# Shaping a nanobody against the sulfurtransferase TusA

The target is the archaeal sulfurtransferase TusA: MHKIDARGKVCPLPLFYTKKQIDGLKTGEEFEVLTDDVTARNAIPQWIKEHGHEIVRIEESGIDLKVTIRKH

The starting nanobody, numbered sequentially along its chain, is: QWQLVESGGGLVQAGGSLRLSCTASGFTVSTYDNGWYRQTAGNEREWVAFISRDGDTLYADSVKGRFTISRDNAKNTVYLQMNSLKPEDTAVYYCATYVYLGGRQHLYWGQGTPVTVSS

Structure prediction before any mutation:
């Protein structure tokens, strides 16, 4: 499973990396994105839903957010 | 010494267009990611557009389809073409270069160029 560590990156980079990863995946494949950016916490899940993909899991640890995503 | 200088702002009627320029000196813009932000009085700067060093672009939903970011490497300049302008696009526009230091990303800012869109 692909993993993206986007901690230390500011808007819009965590979302940009999420989009780039999805563009390179096949339907049904999963990946994780890890972010500590306040804006990305809302933007990534919203973008995923708006583009028809699936959020498999969201895990929080302090300021860190890990989103597990499945390309639809 | 690094410098980013924005230009091209001004007063324009709704539905009009403006092209903003951001010319860099002291470094080569094409080796970095770049972006445009905007700010209204009393608010934090809002991200508008992004171009990676590889030329990939991303836009805020509020400007998608109306604004285009681009780069001219020969002129060391980043542009923002703003079409179909609305009064809510009124702001001071800043270009920024994304610099990765010490495991974190920092923004190096220009001085800003004001844009006013009248109804």
């Amino acid at each position: 499973m692909h993993k993206i560590d986007a901690r230390g990156k500011v808007c819009p980079l965590p979302l940009f990396y999420t989009k780039k990863q999805i563009d390179g995946l096949k339907t049904g494949e999963e990946f994780e994105v890890l972010t500590d950016d306040v804006t990305a916490r809302n933007a990534i899940p919203q973008w995923i839903k708006e583009h028809g993909h699936e959020i498999v899991r969201i895990e929080e640890s302090g300021i860190d957010l890990k989103v597990t995503i499945r390309k639809h | 010494q690094w410098q980013l200088v924005e230009s091209g702002g001004g007063l324009v009627q709704a539905g009009g267009s403006l092209r903003l320029s951001c010319t860099a000196s002291g470094f080569t813009v094409s080796t970095y990611d770049n972006g445009w932000y905007r700010q209204t009085a009393g608010n934090e700067r809002e991200w508008v557009a992004f171009i990676s060093r590889d030329g990939d672009t991303l836009y805020a939903d509020s400007v998608k389809g109306r604004f285009t970011i681009s780069r001219d490497n020969a002129k060391n300049t980043v542009y923002l073409q703003m079409n179909s302008l609305k009064p809510e696009d009124t702001a001071v526009y800043y270009c920024a270069t994304y610099v990765y230091l010490g495991g974190r990303q920092h923004l190096y800012w220009g001085q800003g160029t004001p844009v006013t869109v009248s109804s």

All structures and effects on binding here are computed, not measured, and may be mistaken.

## CDR2 and CDR3 at the target surface

What happens when the starting nanobody takes the substitutions Thr28Asp/Arg53Thr/Leu58Phe?

Prediction: Computed binding stays about level, so the starting design remains the running best. Binder positions 28 and 53 have no lasting contact with the target before or after. In CDR2, Leu58 rests against the target's helical residues Leu15 and Phe16, and phenylalanine also reaches target Pro12 and Lys19. Touching more of the target brings no net gain here.

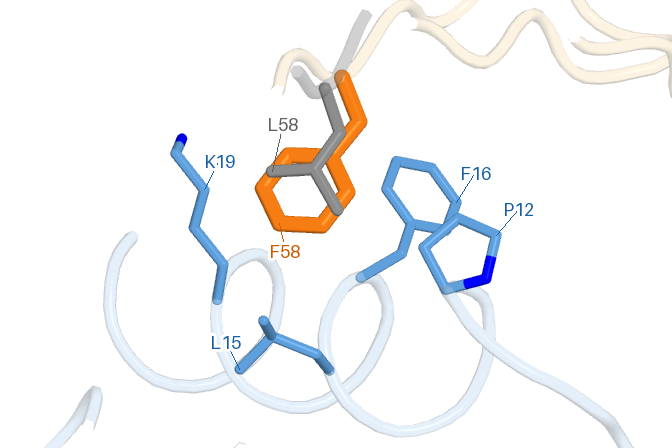
Leu58Phe beside target Pro12, Leu15, Phe16 and Lys19, with the old side chain gray, the new one orange and the target's residues blue. The close-ups each come from a single predicted structure, whose polar contacts are dashed; the text counts only contacts that most of the models share.

How does the binder respond to Asp33His/Gln105Asp?

Prediction: It is predicted to bind more tightly, and both substitutions enter the running best. In CDR3, Asp105 gives up glutamine's backbone hydrogen bond to target Gly8 but forms a salt bridge with target Lys9. In CDR1, Asp33 only grazes target Leu13, whereas His33 lies against target Phe16. The charge pair, the ring contact or both could be responsible.

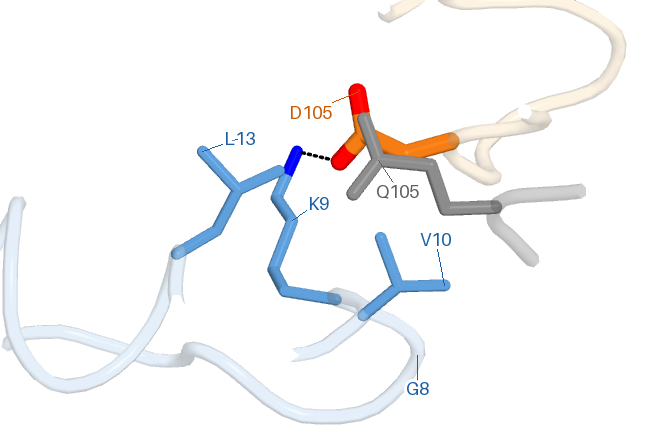
Gln105Asp with target Gly8, Lys9, Val10 and Leu13.

What should we expect from adding Leu58Lys/Leu107Met?

Prediction: The pair is expected to hurt badly and is dropped. The binder's Leu58 covers target Leu15 and Phe16, while its Leu107 meets target Val10. The new design cannot be placed reliably on the target, so its contacts are unknown. One plausible cost is holding lysine's charge against a nonpolar patch.

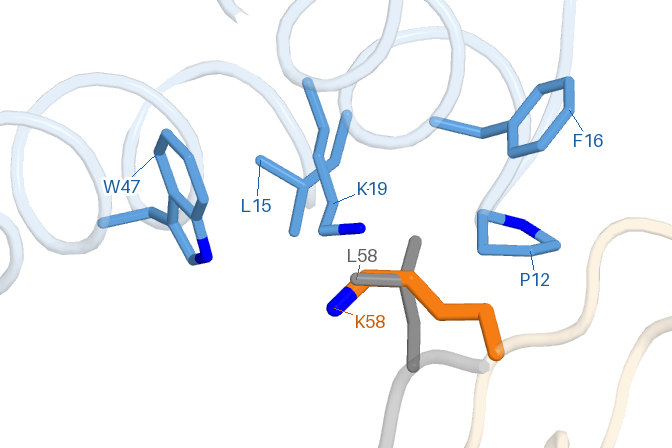
Leu58Lys among target Pro12, Leu15, Phe16 and Lys19.

Suppose the changes all fall in CDR3: what does Tyr98Arg/Leu101Arg/Asp105Leu do?

Prediction: Computed binding goes down sharply, and the running best stands. Binder Tyr98 normally sits against target Val10, Pro12 and Leu13, Asp105 pairs with target Lys9, and Leu101 has no regular partner. No dependable arrangement emerges after the change. Adding positive charge and removing an acid may suit the neighbourhood of that lysine poorly.

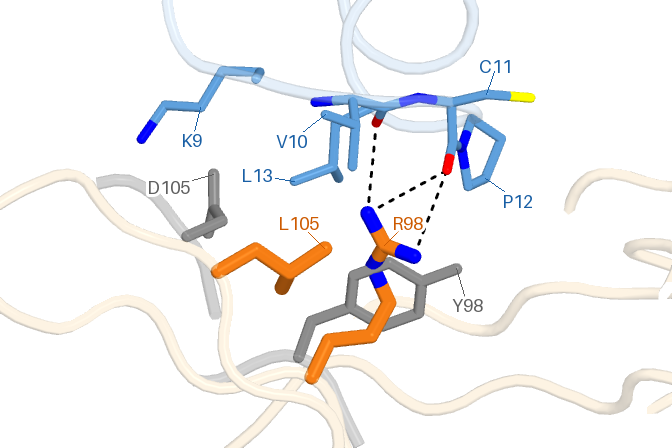
Tyr98Arg and Asp105Leu along the target stretch from Lys9 to Leu13.

Which way does Ser52Thr/Asp105Ser move things?

Prediction: It is predicted to weaken binding and is set aside. Binder position 52 touches target Phe16 with either side chain. Ser105 makes a backbone hydrogen bond to target Gly8 but loses the contacts with target Lys9 and Leu13. New interactions elsewhere, including a salt bridge from binder Arg104 to target Asp36, apparently do not compensate.

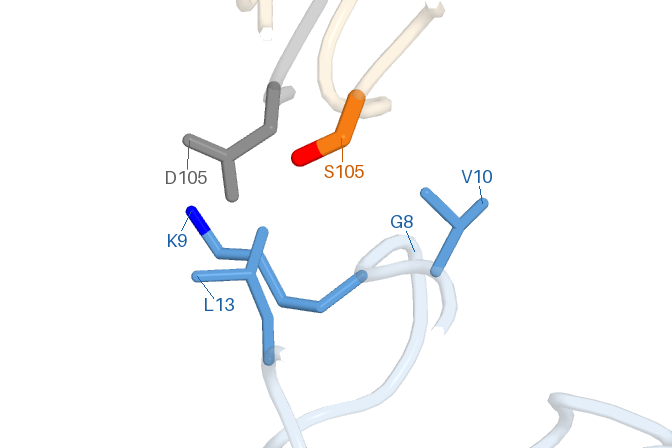
Asp105Ser near target Gly8, Lys9, Val10 and Leu13.

What comes of Asp56Glu/Tyr100Trp/Leu107Glu?

Prediction: Together they are predicted to destabilize the complex, so none is kept. Binder Asp56 pairs with target Lys19 and Lys20; the longer glutamate keeps only the latter bridge and approaches the like charge of target Asp23. Glu107 nearly loses leucine's contact with target Val10. These costs may outweigh the new packing of Trp100 against target Gly8 and Lys9.

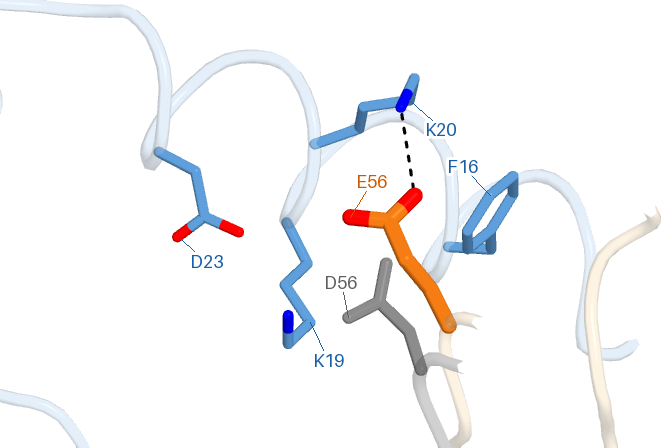
Asp56Glu with target Phe16, Lys19, Lys20 and Asp23.

## Around the target's Val10, Pro12 and Leu13

How does a design carrying Ser52Phe/Tyr98Leu fare?

Prediction: It is predicted to bind more weakly, leaving the running best in place. Leu98 only brushes target Val10 and Leu13, where tyrosine fits against both and against Pro12. Binder position 52 trades target Phe16 for Leu13. The whole nanobody shifts, parting its His33 and Phe50 from target Phe16 and its Asp56 from target Lys20.

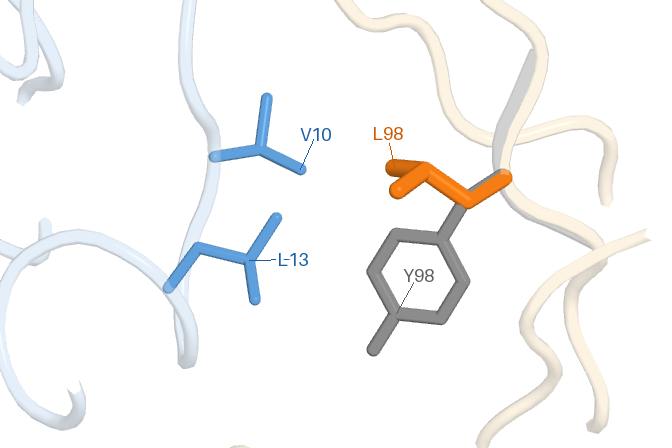
Tyr98Leu by target Val10 and Leu13, with the old binder laid onto the new pose.

And what of Tyr98Phe alone?

Prediction: This substitution is predicted to strengthen binding, and it joins His33 and Asp105 in the running best. Both rings meet target Val10, Pro12 and Leu13, so the contacts do not explain the gain. Phenylalanine lacks only the hydroxyl, which may be awkward to accommodate at that spot.

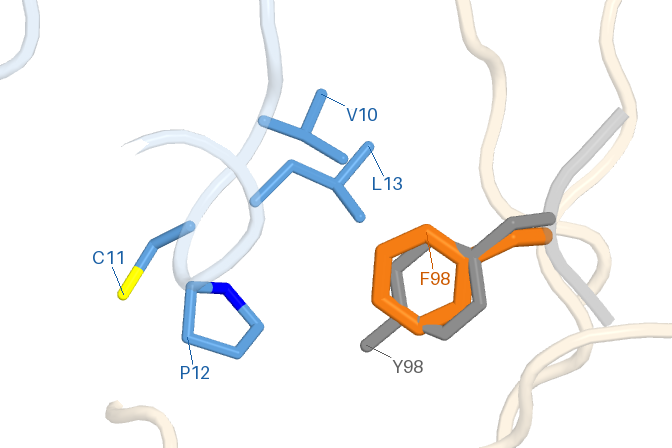
Tyr98Phe against target Val10, Cys11, Pro12 and Leu13.

From there, what is the effect of Asp54Glu/Phe98His?

Prediction: Computed binding hardly moves, and the running best keeps Asp54 and Phe98. Neither acid at binder position 54 engages the target steadily. His98 retains only target Leu13 from phenylalanine's contacts. Meanwhile binder Arg104 gains a salt bridge to target Asp36 as Asp105 loses its bridge to target Lys9, so gains and losses may cancel.

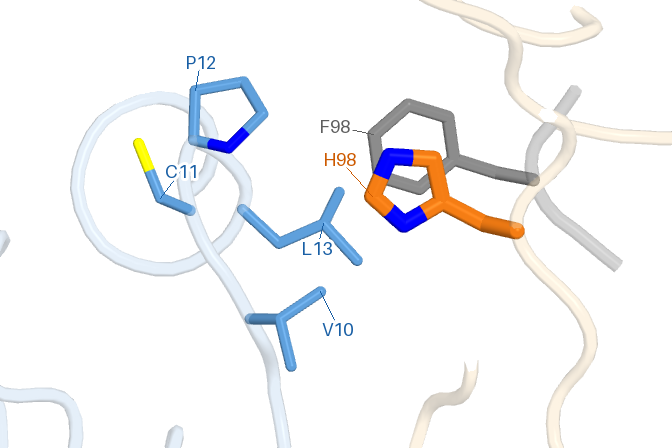
Phe98His with target Val10, Cys11, Pro12 and Leu13.

Where does His33Asp/Asp54Glu/Asp105Tyr lead?

Prediction: The combination is expected to hurt a great deal and is discarded. Restoring Asp33 removes histidine's contact with target Phe16, and binder position 54 still has no steady partner. Tyr105 lies along target Lys9 and Leu13 and bonds to the backbone of Gly8, but cannot form a salt bridge. This suggests again that position 33, position 105 or both matter.

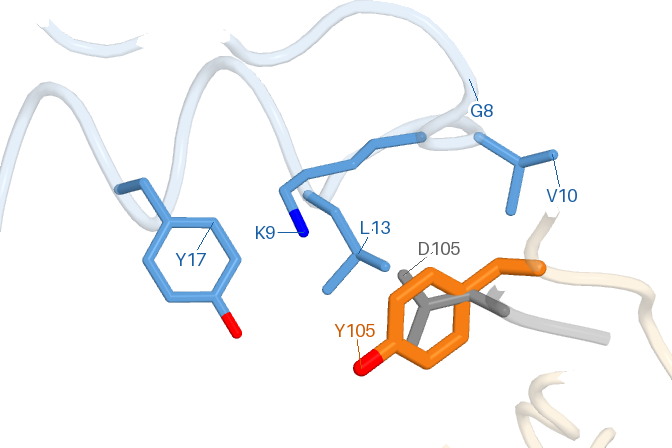
Asp105Tyr amid target Gly8, Lys9, Val10, Leu13 and Tyr17.

What if the binder takes Ser52Asp/Phe98His/Tyr100Asp?

Prediction: Computed binding goes up, and all three substitutions pass into the running best. Asp52 touches target Phe16 as serine does, His98 keeps only target Leu13, and position 100 has no steady contact either way. Binder Arg104 pairs with target Asp36, Leu58 reaches target Lys19, and His33 moves from target Phe16 to Leu13, while Asp105 loses its bridge to target Lys9.

His98 and the Arg104 bridge also appear in the earlier design that changes little, so the contacts offer no clear cause. The new acids might complement the target's lysines at a distance.

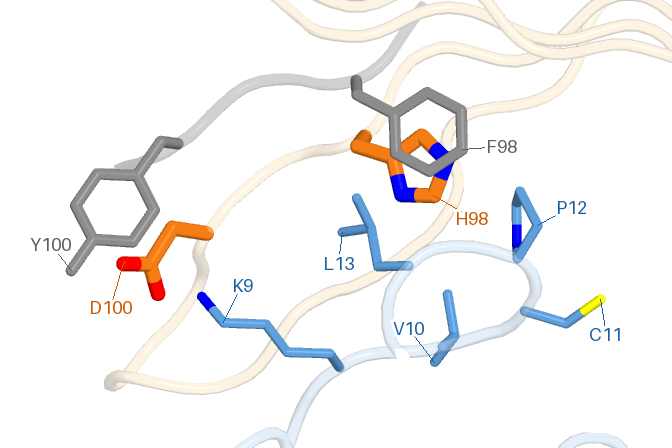
Phe98His and Tyr100Asp with the target segment from Lys9 to Leu13.

## The target's Gly8 loop and Phe16 helix

What does Asp105Pro do on its own?

Prediction: It is predicted to destabilize the complex severely, so Asp105 stays. In the running best, this aspartate hydrogen-bonds to the target backbone at Gly8 and Val10. Proline touches target Gly8 and Lys9 but makes neither bond, and binder Arg104 loses target Asp36. With no backbone NH and a constrained ring, proline probably cannot match up with the target loop.

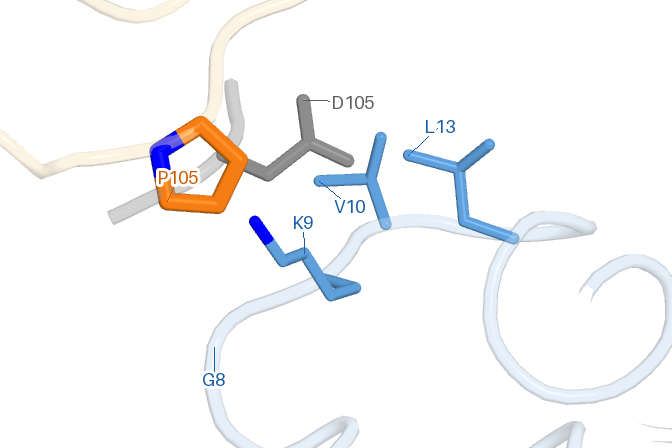
Asp105Pro next to target Gly8, Lys9, Val10 and Leu13.

Turning to CDR2, how does Phe50Trp/Leu58Met play out?

Prediction: This design is predicted to bind far more weakly and is not carried forward. Binder Phe50 covers target Pro12, Leu13 and Phe16, and Leu58 covers target Leu15, Phe16 and Lys19. Their replacements yield no trustworthy placement. Both are still hydrophobic, which suggests that shape matters at one or both sites.

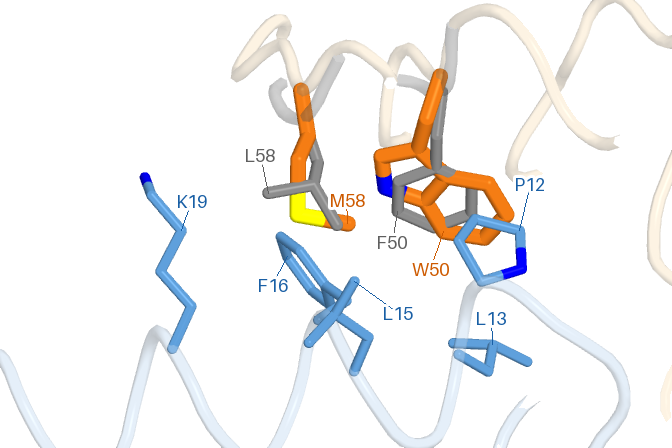
Phe50Trp and Leu58Met with target Pro12, Leu13, Leu15, Phe16 and Lys19.

What would you guess for Leu58Tyr?

Prediction: Computed binding goes down steeply, and leucine is retained. Tyr58 keeps target Phe16 but loses Leu15 and Lys19, and binder Asp56 no longer rests on target Phe16. Since phenylalanine is tolerated at position 58 earlier, the hydroxyl is a suspect, although that design differs at other positions too.

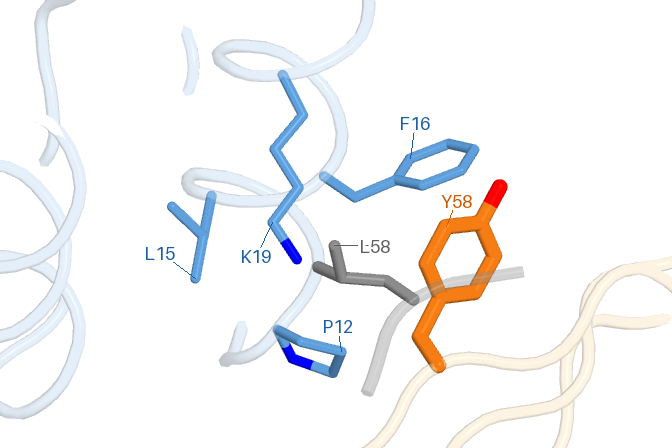
Leu58Tyr facing target Pro12, Leu15, Phe16 and Lys19.

How about Leu58Lys/Arg104Asn/Leu107Pro?

Prediction: These are predicted to weaken binding greatly, and the running best is unchanged. They replace the binder leucines that meet the target's helix and its Val10, along with the arginine that pairs with target Asp36. The modelled complex is too uncertain to read, and any of the three could be to blame.

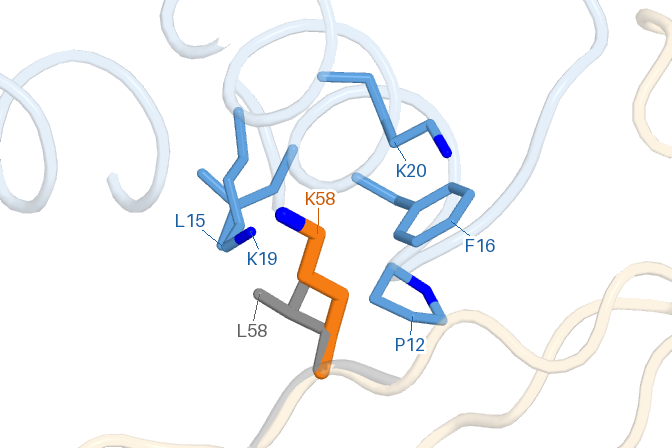
Leu58Lys near target Leu15, Phe16, Lys19 and Lys20, with the variant laid onto the earlier design's pose.

What follows from Phe50His/His98Val?

Prediction: A large drop in computed binding follows, and neither is adopted. His50 meets the same target residues as phenylalanine, namely Pro12, Leu13 and Phe16, while Val98 adds target Val10 to Leu13. The contacts alone do not account for the drop. A polar ring at 50 may suit this greasy patch poorly, or position 98 may need its ring.

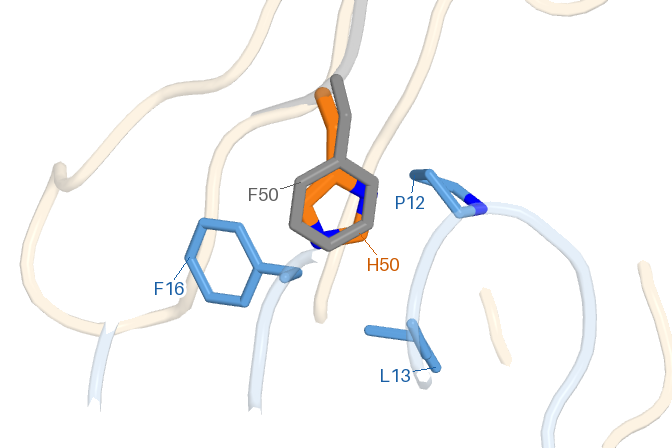
Phe50His over target Pro12, Leu13 and Phe16.

What happens with Leu58Arg as the only substitution?

Prediction: It is expected to hurt severely and is rejected. Leucine's packing against target Leu15, Phe16 and Lys19 gives way to no convincing bound arrangement. A long, positive side chain probably fits badly on a nonpolar patch bordered by target Lys19 and Lys20, a reading consistent with both Leu58Lys designs.

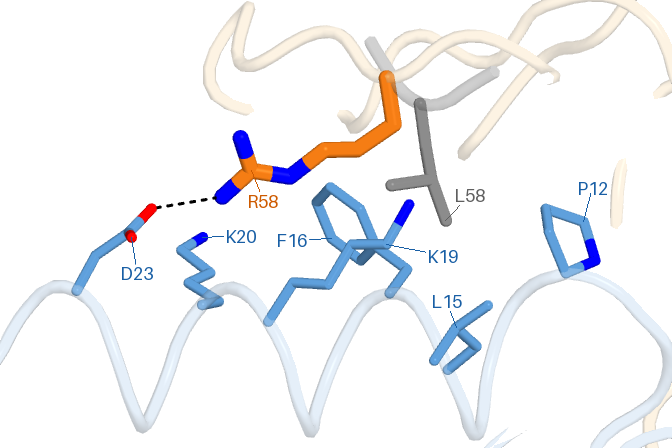
Leu58Arg with target Leu15, Phe16, Lys19, Lys20 and Asp23.

How does His98Gln compare with the running best?

Prediction: The design is predicted to bind much more weakly, so His98 remains. Either side chain touches target Leu13, but binder Asp105 loses its hydrogen bond to the backbone of target Val10. A ring at position 98 may support the shape of CDR3 in a way that flexible glutamine cannot.

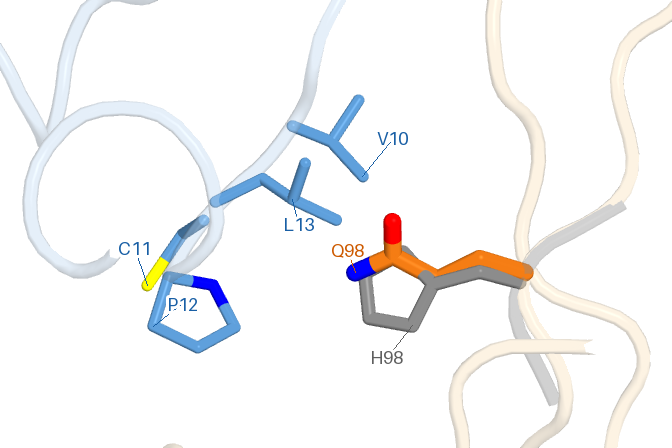
His98Gln alongside target Val10, Cys11, Pro12 and Leu13.

What does Asp56Tyr/Thr57Phe/Arg104Leu bring?

Prediction: It is predicted to destabilize the complex markedly and is left behind. Tyr56 still touches target Phe16 but cannot pair with Lys20, and Phe57 loses threonine's faint contact with target Phe16. Leu104 merely skims target Gly8 in place of arginine's bridge to Asp36. Binder Asp52 takes over target Lys20, apparently without making up the loss.

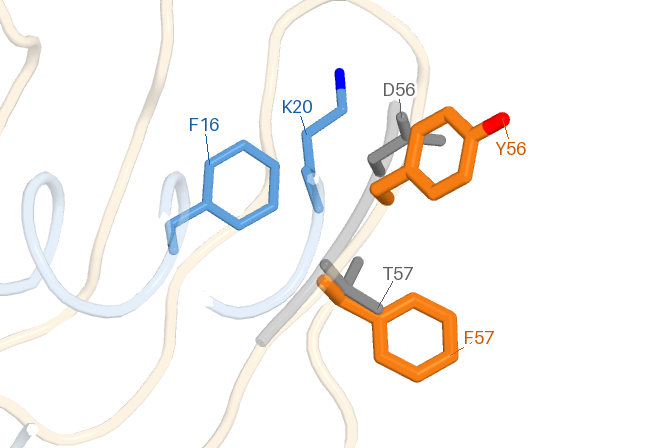
Asp56Tyr and Thr57Phe with target Phe16 and Lys20.

## What TusA asks of a binder

The best design overall carries Asp33His/Ser52Asp/Tyr98His/Tyr100Asp/Gln105Asp. It is predicted to bind far more tightly than the starting nanobody, with moderate confidence in its modelled interface.

Its sequence is: QWQLVESGGGLVQAGGSLRLSCTASGFTVSTYHNGWYRQTAGNEREWVAFIDRDGDTLYADSVKGRFTISRDNAKNTVYLQMNSLKPEDTAVYYCATHVDLGGRDHLYWGQGTPVTVSS

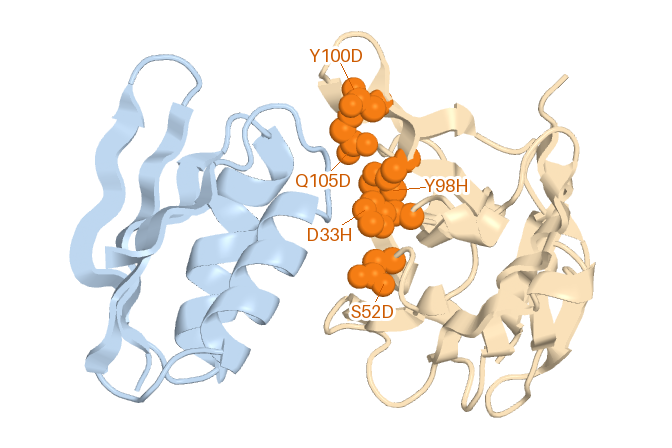
The whole final complex, with the target pale blue, the binder pale orange and side chains that differ from the start as orange spheres.

The predictions favor a closely fitted hydrophobic centre, with binder Phe50 and Leu58 covering target Pro12, Leu13, Leu15 and Phe16. The binder's framework residues Tyr37 and Trp47, never varied, meet target Cys11, and its Leu107 meets target Val10. At binder position 98 they favor a compact ring, phenylalanine or histidine, against target Leu13.

Around that centre, they favor polar partners: binder Asp56 for target Lys20, Arg104 for target Asp36, and Asp105 for the target backbone at Gly8 and Val10. The binder's His33, Asp52, Asp100 and Asp105 all arrive in groups, so their separate benefits remain uncertain.

The clearest things to avoid, each computed to be costly on its own, are arginine or tyrosine at binder position 58, glutamine at 98 and proline at 105. Combined substitutions also argue against lysine at 58, replacing Phe50 and stripping away the salt bridges at the rim.